The target is an endonuclease from Bacteroidota.

Target sequence: MQFKEGYHTYYIYIITNKAKTVLYTGVTNNLKIRLQQHQDNIEFNNPTFASRYQVHYLLYYEKFTWIQEAIVREKEIKGWRREKKLDLIKIINPDLNFLNDLFQ

Starting binder sequence: HVLTPDEFLEEAFFNLGIEAQMTLDTLKLQLTEVIKQKIENGDSEESIKEAVLNIVKETMIDLIKDLIKTFEEELEDWLEKVKKAQ

All structures and outcomes described here come from computation, and none has been measured in an experiment.

Q: With the starting binder as the baseline, what does E19Q/Q21E in its first helix do?

A: Computed binding stays about the same. Binder Glu19 rests against target Tyr24, which Gln19 only grazes, while Glu21 makes a new hydrogen bond to target Asn41. Binder Asn15 loses its backbone hydrogen bond to Tyr24, and binder Ile18 leaves target Val55. Gains and losses may cancel, and the baseline is unchanged.

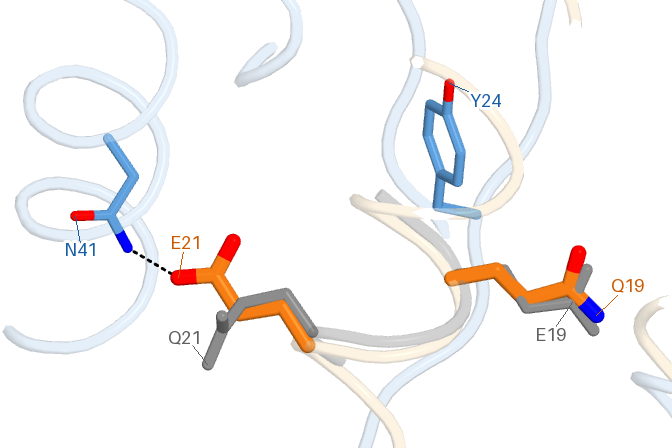
E19Q/Q21E near target Tyr24 and Asn41, with old side chains in gray, new ones in orange and target residues in blue. These views use one predicted model apiece and draw its polar contacts as dashes; only those that persist from model to model count as bonds in the text.

Q: How does I18N/T26D, in the middle of the same helix, compare?

A: It ranks far worse. In the baseline, binder Ile18 lies against target Tyr24 and Val55, and binder Thr26 against target Val27. The new design cannot be placed reliably on the target. An amide and a charge probably suit these nonpolar neighbours poorly, though their effects cannot be separated.

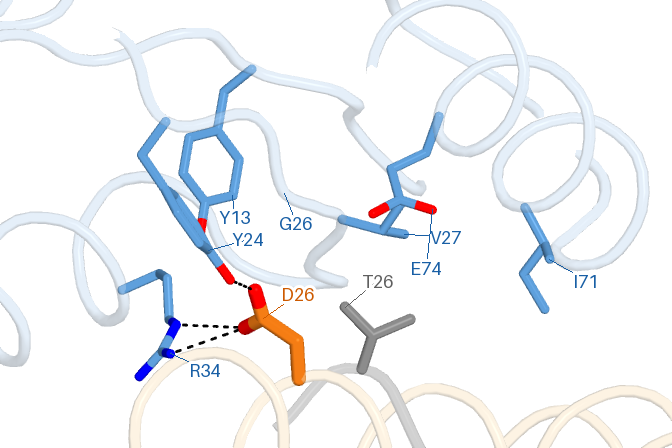
T26D with the surrounding target residues, including Val27, Ile71 and Glu74.

Q: What follows from E11D/E33K, at opposite ends of the first helix?

A: Computed binding goes down sharply, and no dependable bound arrangement emerges. Beforehand, binder Glu11 forms a salt bridge with target Arg52, and binder Glu33 hydrogen-bonds to target Tyr10. One substitution shortens an acid and the other reverses a charge, but this design alone cannot show which matters.

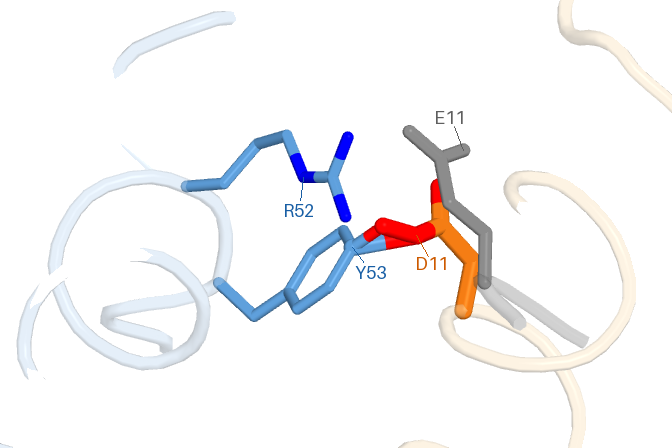
E11D beside target Arg52 and Tyr53.

Q: What is the effect of M22V alone?

A: It is predicted to be damaging. Binder Met22 reaches from the first helix to target Tyr13, Ile15, Tyr24 and Thr25 on the strands, and to His38 on a helix. The valine design has no trustworthy placement. A short, branched side chain probably cannot fill the space that flexible methionine occupies.

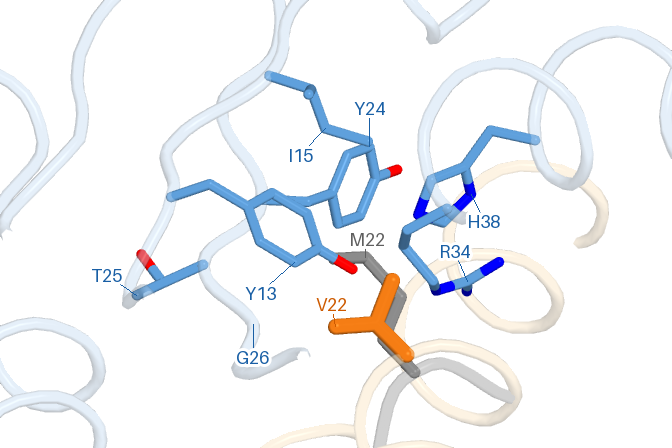
M22V among target residues including Tyr13, Ile15, Tyr24 and His38.

Q: How does E33F/T70M, with a substitution in each helix, fare?

A: The modelled interaction gets stronger, and this design becomes the baseline. Binder position 33 gives up its hydrogen bond to target Tyr10 and sets a phenyl ring against target Ile67. Binder Met70 reaches target Tyr24, whereas Thr70 has no steady partner. Binder Glu19 also gains a salt bridge to target Lys78. Added nonpolar contact may explain the gain, but neither substitution can be credited alone.

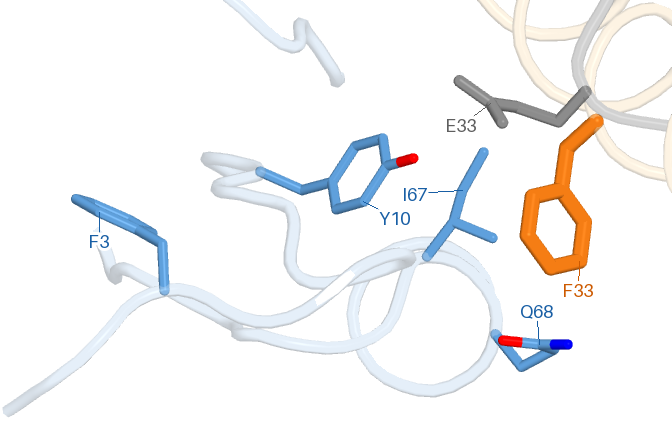
E33F with target Phe3, Tyr10, Ile67 and Gln68.

Q: What happens when E11D/D62E changes the lengths of two acidic side chains?

A: The pair is predicted to be tolerated, ranking about level, and is not carried forward. Binder Asp11 keeps the salt bridge to target Arg52 and adds a hydrogen bond to Tyr53. In the second helix, Glu62 turns a marginal contact with target Lys75 into a salt bridge. The extra polar bonds bring no net benefit, perhaps because water competes for them.

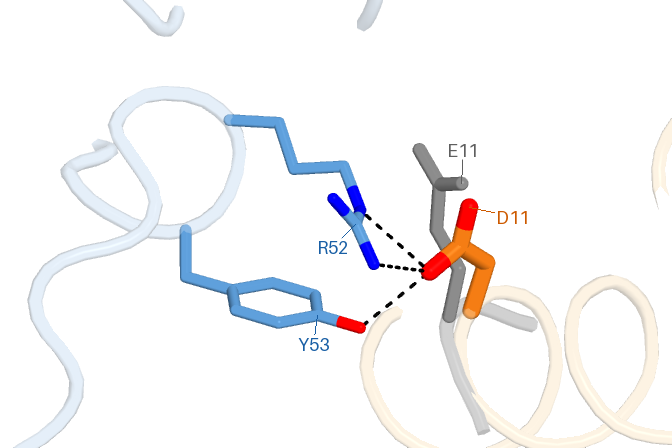
E11D, from the E11D/D62E design, with target Arg52 and Tyr53.

Q: Where does E11I/Q30I rank?

A: It ranks worse than the baseline. Binder Ile11 still touches target Arg52 but cannot pair with its charge, while Ile30 meets target Ile71 as Gln30 does. The lost salt bridge is a plausible cause, although a cost at position 30 cannot be excluded.

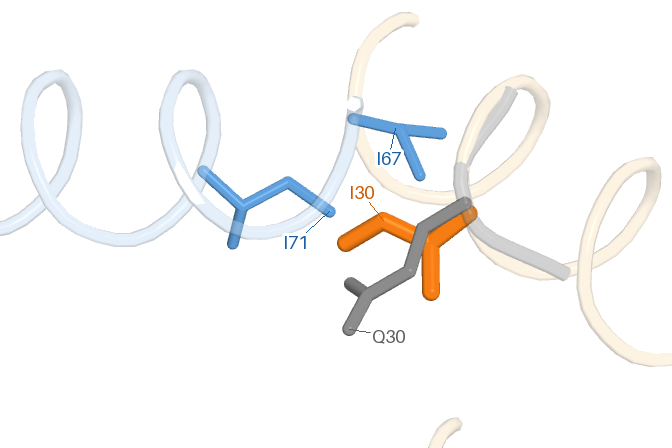
Q30I next to target Ile67 and Ile71.

Q: Does D25S/M70V alter computed binding?

A: It stays roughly level, so the baseline stands. Binder Ser25 loses the salt bridge that Asp25 makes with target Arg34, and Val70 falls short of target Tyr24. Meanwhile, binder Thr26 gains a hydrogen bond to target Glu74. Either this compensates, or the lost contacts contribute little.

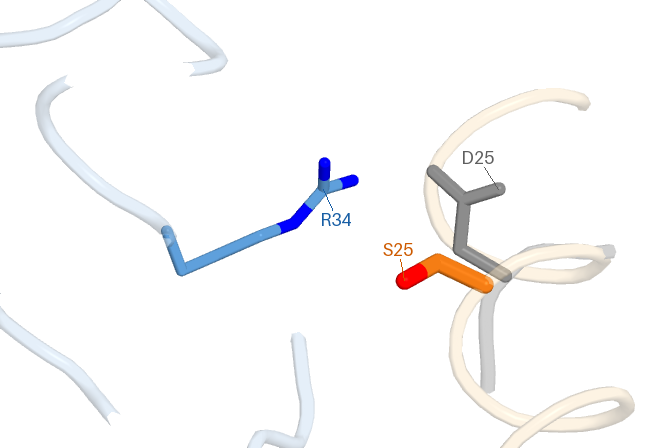
D25S beside target Arg34.

Q: What does E10I, early in the first helix, do?

A: The modelled interaction is essentially unchanged, and the substitution is not kept. Both Glu10 and Ile10 of the binder only skim target Tyr53. This position seems too peripheral for the choice between charge and hydrocarbon to matter.

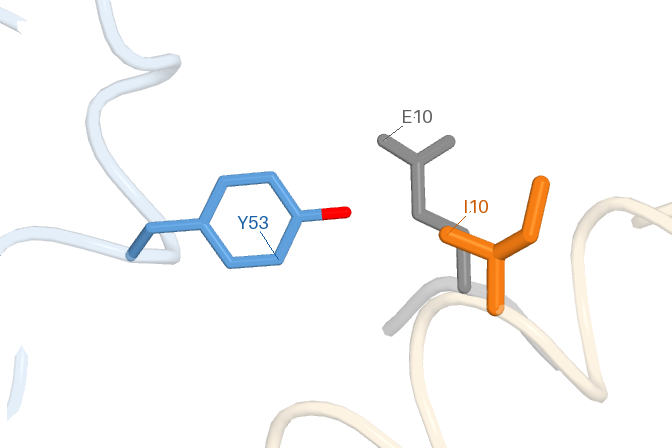
E10I near target Tyr53.

Q: What comes of replacing two aromatic residues through F14A/F33E?

A: The design ranks about the same, and the baseline keeps both rings. Binder Ala14 still meets target Tyr53, which binder Ile18 now also contacts, perhaps making up for the missing ring. Binder Glu33 recovers the hydrogen bond to target Tyr10 while staying against Ile67. Neither phenylalanine appears indispensable, which cautions against crediting the earlier gain to Phe33 alone.

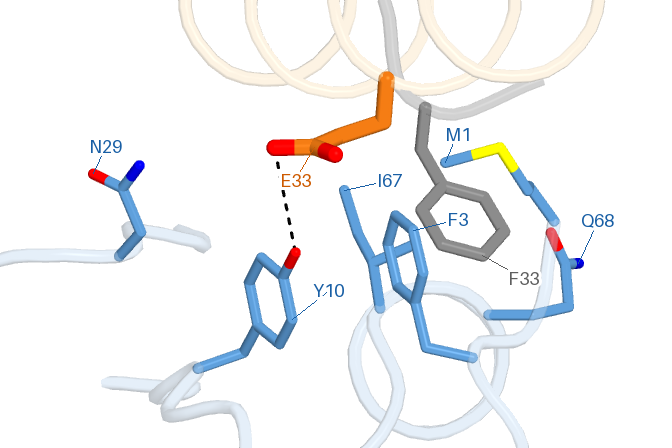
F33E among target residues including Tyr10, Ile67 and Gln68.

Q: How does the binder respond to M22F/L29E?

A: The pair is predicted to be severely damaging, leaving the binder's placement uncertain. In the baseline, binder Met22 sits among target Tyr13, Ile15, Tyr24 and His38, and binder Leu29 contacts target Tyr10, Val27, Thr28, Asn29 and Ile67. A rigid ring may fit the first site badly, and burying a carboxylate in the second would probably be costly. Either could be responsible.

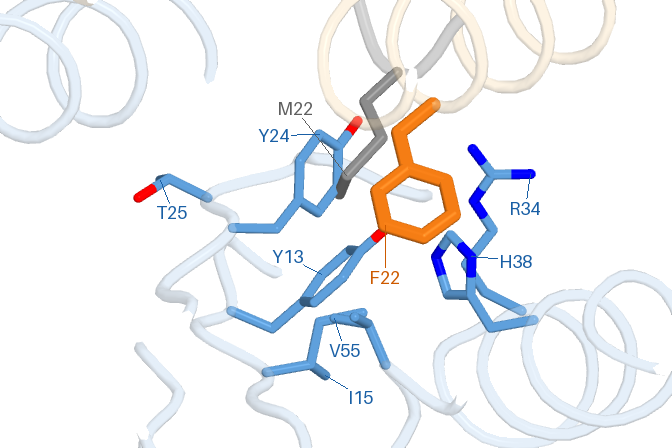
M22F with nearby target residues, including Tyr13, Ile15, Tyr24 and His38.

Q: What does E11D do by itself?

A: Computed binding holds steady, and Glu11 stays in the baseline. Binder Asp11 preserves the salt bridge to target Arg52 and adds a hydrogen bond to Tyr53, while binder Ile18 loses target Val55. Either acid seems to serve. This points to E33K as the likelier problem in E11D/E33K, although that design has an earlier baseline.

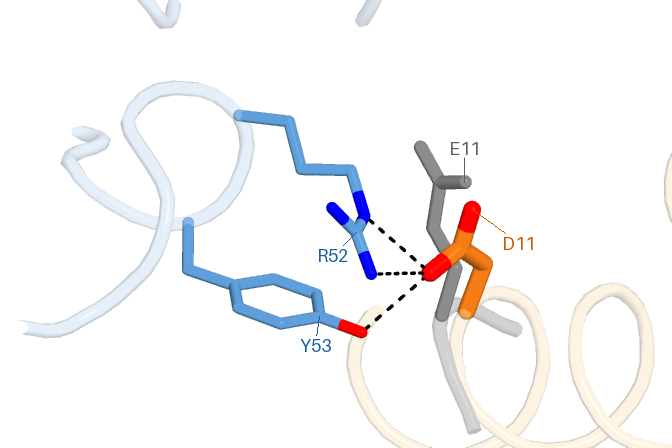
The single substitution E11D with target Arg52 and Tyr53.

Q: What is predicted for F14W/M70Y, which puts a larger side chain on each helix?

A: The modelled interaction gets weaker. Binder Trp14 keeps target Tyr53 and adds Phe49, but Tyr70 lacks the contact that Met70 makes with target Tyr24. Since the Val70 design also loses that contact without a net penalty, the loss is an incomplete explanation. Added bulk at either position may be hard to accommodate.

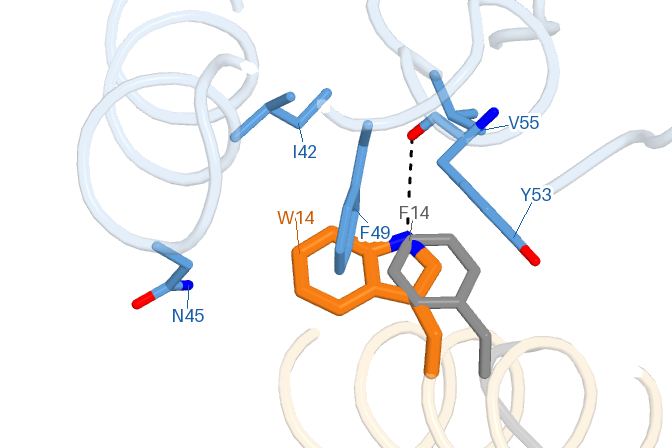
F14W with target residues including Phe49, Tyr53 and Val55.

Q: How does Q30N/D62R affect the design?

A: Computed binding goes down. Binder Asn30 stays against target Ile71 and gains a hydrogen bond to Gln68, but Arg62 brings a positive charge close to target Lys75. Repulsion is a reasonable inference, since both acids are accepted at position 62. Shortening Gln30 may also contribute.

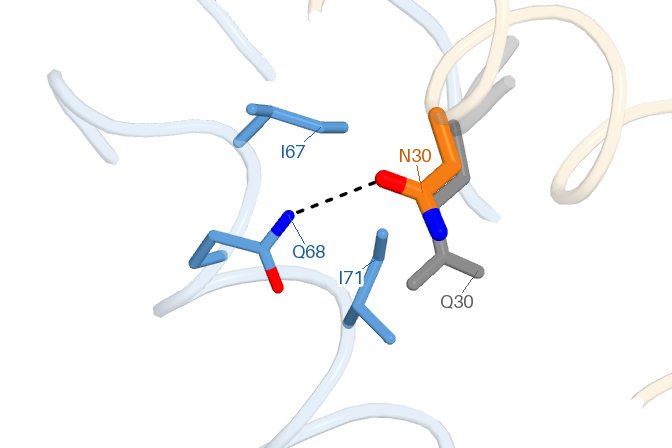
Q30N with target Ile67, Gln68 and Ile71.

Q: What is the result of L29Y/K69Q?

A: This design ranks worse. Binder Tyr29 leaves the leucine's site around target Val27 and Ile67 for Arg34 and Gln37, and the whole binder shifts. Its Asn15 and Ile18 lose contacts with target Tyr24, while Gln69 keeps the hydrogen bond that Lys69 makes to the backbone of target Gly79. The shift suggests that tyrosine is too large for the leucine's site.

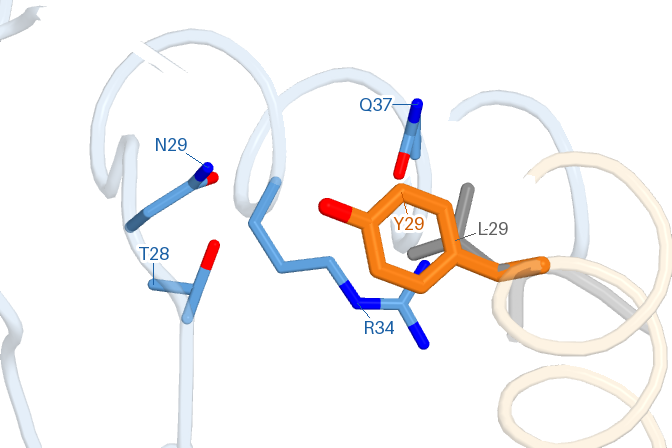
L29Y, with the old binder laid onto the new pose, near target Thr28, Asn29, Arg34 and Gln37.

Q: What does K69Q, in the second helix, do on its own?

A: It is predicted to be advantageous and joins the baseline. Binder Gln69 hydrogen-bonds to the backbone of target Trp80 as well as Gly79, and lies against Arg81. Elsewhere, binder Thr26 gains a hydrogen bond to the backbone of target Val27, while binder Thr23 loses one to target Lys78. A neutral amide probably suits this positively charged target loop better than lysine does. The result also implicates L29Y in the previous design's decline.

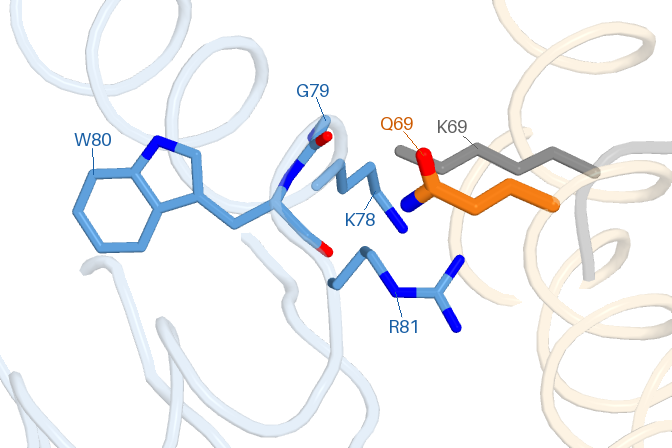
K69Q alongside target Lys78, Gly79, Trp80 and Arg81.

Q: How does T23D in the first helix compare with this baseline?

A: The modelled interaction becomes weaker. Binder Thr23 only brushes target Lys78, whereas Asp23 forms a salt bridge with it. However, the new carboxylate also sits near target Glu74, and binder Thr26 loses its bond to the backbone of target Val27. Repulsion between the acids may outweigh the salt bridge.

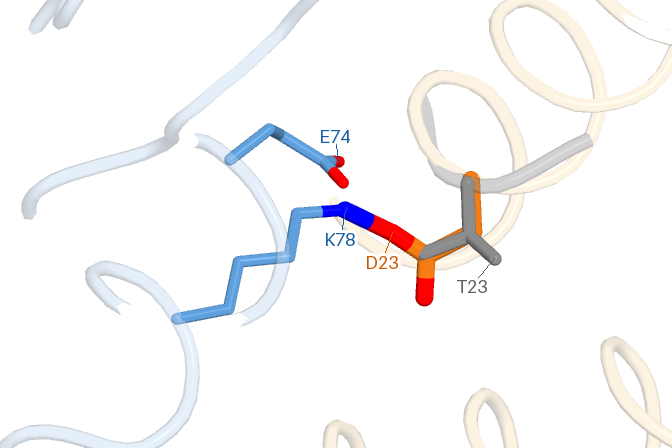
T23D with target Glu74 and Lys78.

Q: What does D66N/E74D in the second helix do?

A: Computed binding goes up, and both substitutions are carried forward. Binder Asn66 settles against target Lys78, which Asp66 hardly reaches. Binder Asp74 forms a salt bridge with target Arg82, replacing a faint contact with Val22, and binder Glu73 also meets Arg82. Closer engagement of this basic stretch may explain the gain, though neither substitution is tested alone.

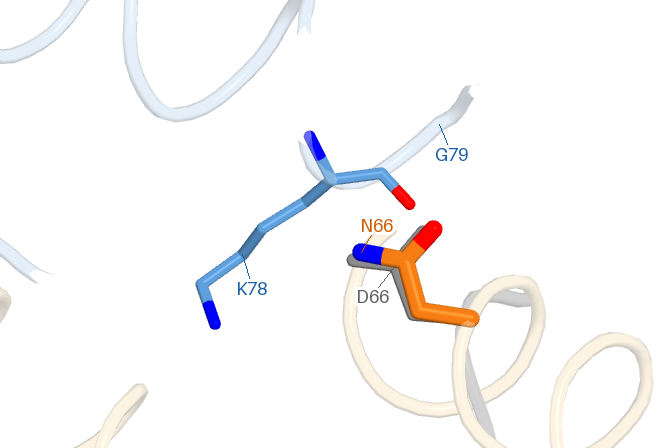
D66N beside target Lys78 and Gly79.

The best design overall carries E33F/D66N/K69Q/T70M/E74D. It ranks far better than the starting binder, and its interface is predicted with confidence.

Final binder sequence: HVLTPDEFLEEAFFNLGIEAQMTLDTLKLQLTFVIKQKIENGDSEESIKEAVLNIVKETMIDLIKNLIQMFEEDLEDWLEKVKKAQ

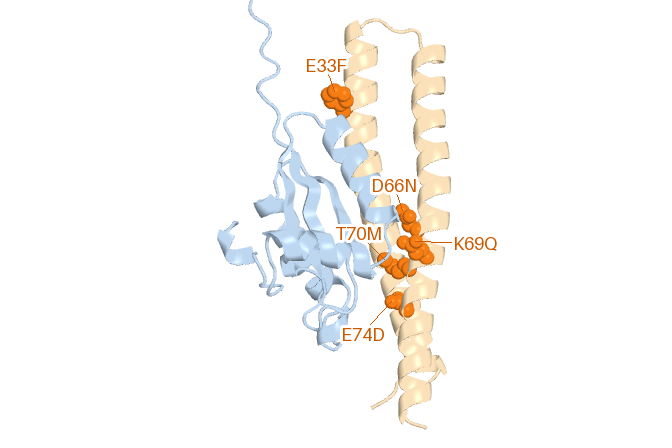
The whole final complex, with the target in pale blue, the binder in pale orange and side chains that differ from the start as orange spheres.

Against this target, the predictions favor a first helix that lays medium-sized nonpolar side chains along the target's strands. Binder Ile18 meets target Tyr24, binder Met22 fills the site formed by target Tyr13, Ile15, Tyr24 and His38, and binder Leu29 covers target Val27, Thr28 and Ile67. Around that core, the better-ranked designs keep an acid of either length at binder position 11, facing target Arg52, and glutamine at position 30, facing target Ile71. Binder positions 10, 14, 25 and 33 allow some variation, although most of that evidence comes from paired substitutions.

On the second helix, the predictions favor neutral amides at binder positions 66 and 69, against the target stretch from Lys78 to Arg81. Farther along, binder Glu72, Glu73 and Glu76 pair with target Arg81, and binder Asp74 and Asp77 with target Arg82. Binder Met70 adds a contact with target Tyr24 that appears dispensable.

The predictions argue against valine at binder position 22, an acid at 23 beside target Glu74, and tyrosine at 29. With less certainty, because the substitutions come in pairs, they also disfavor polar or charged replacements at 18 and 29, an acid at 26, added aromatic bulk at 14, 22 or 70, and positive charge at 33 or 62. A new hydrogen bond or salt bridge does not reliably raise computed binding, so each should be weighed against the charges nearby and the contacts it displaces.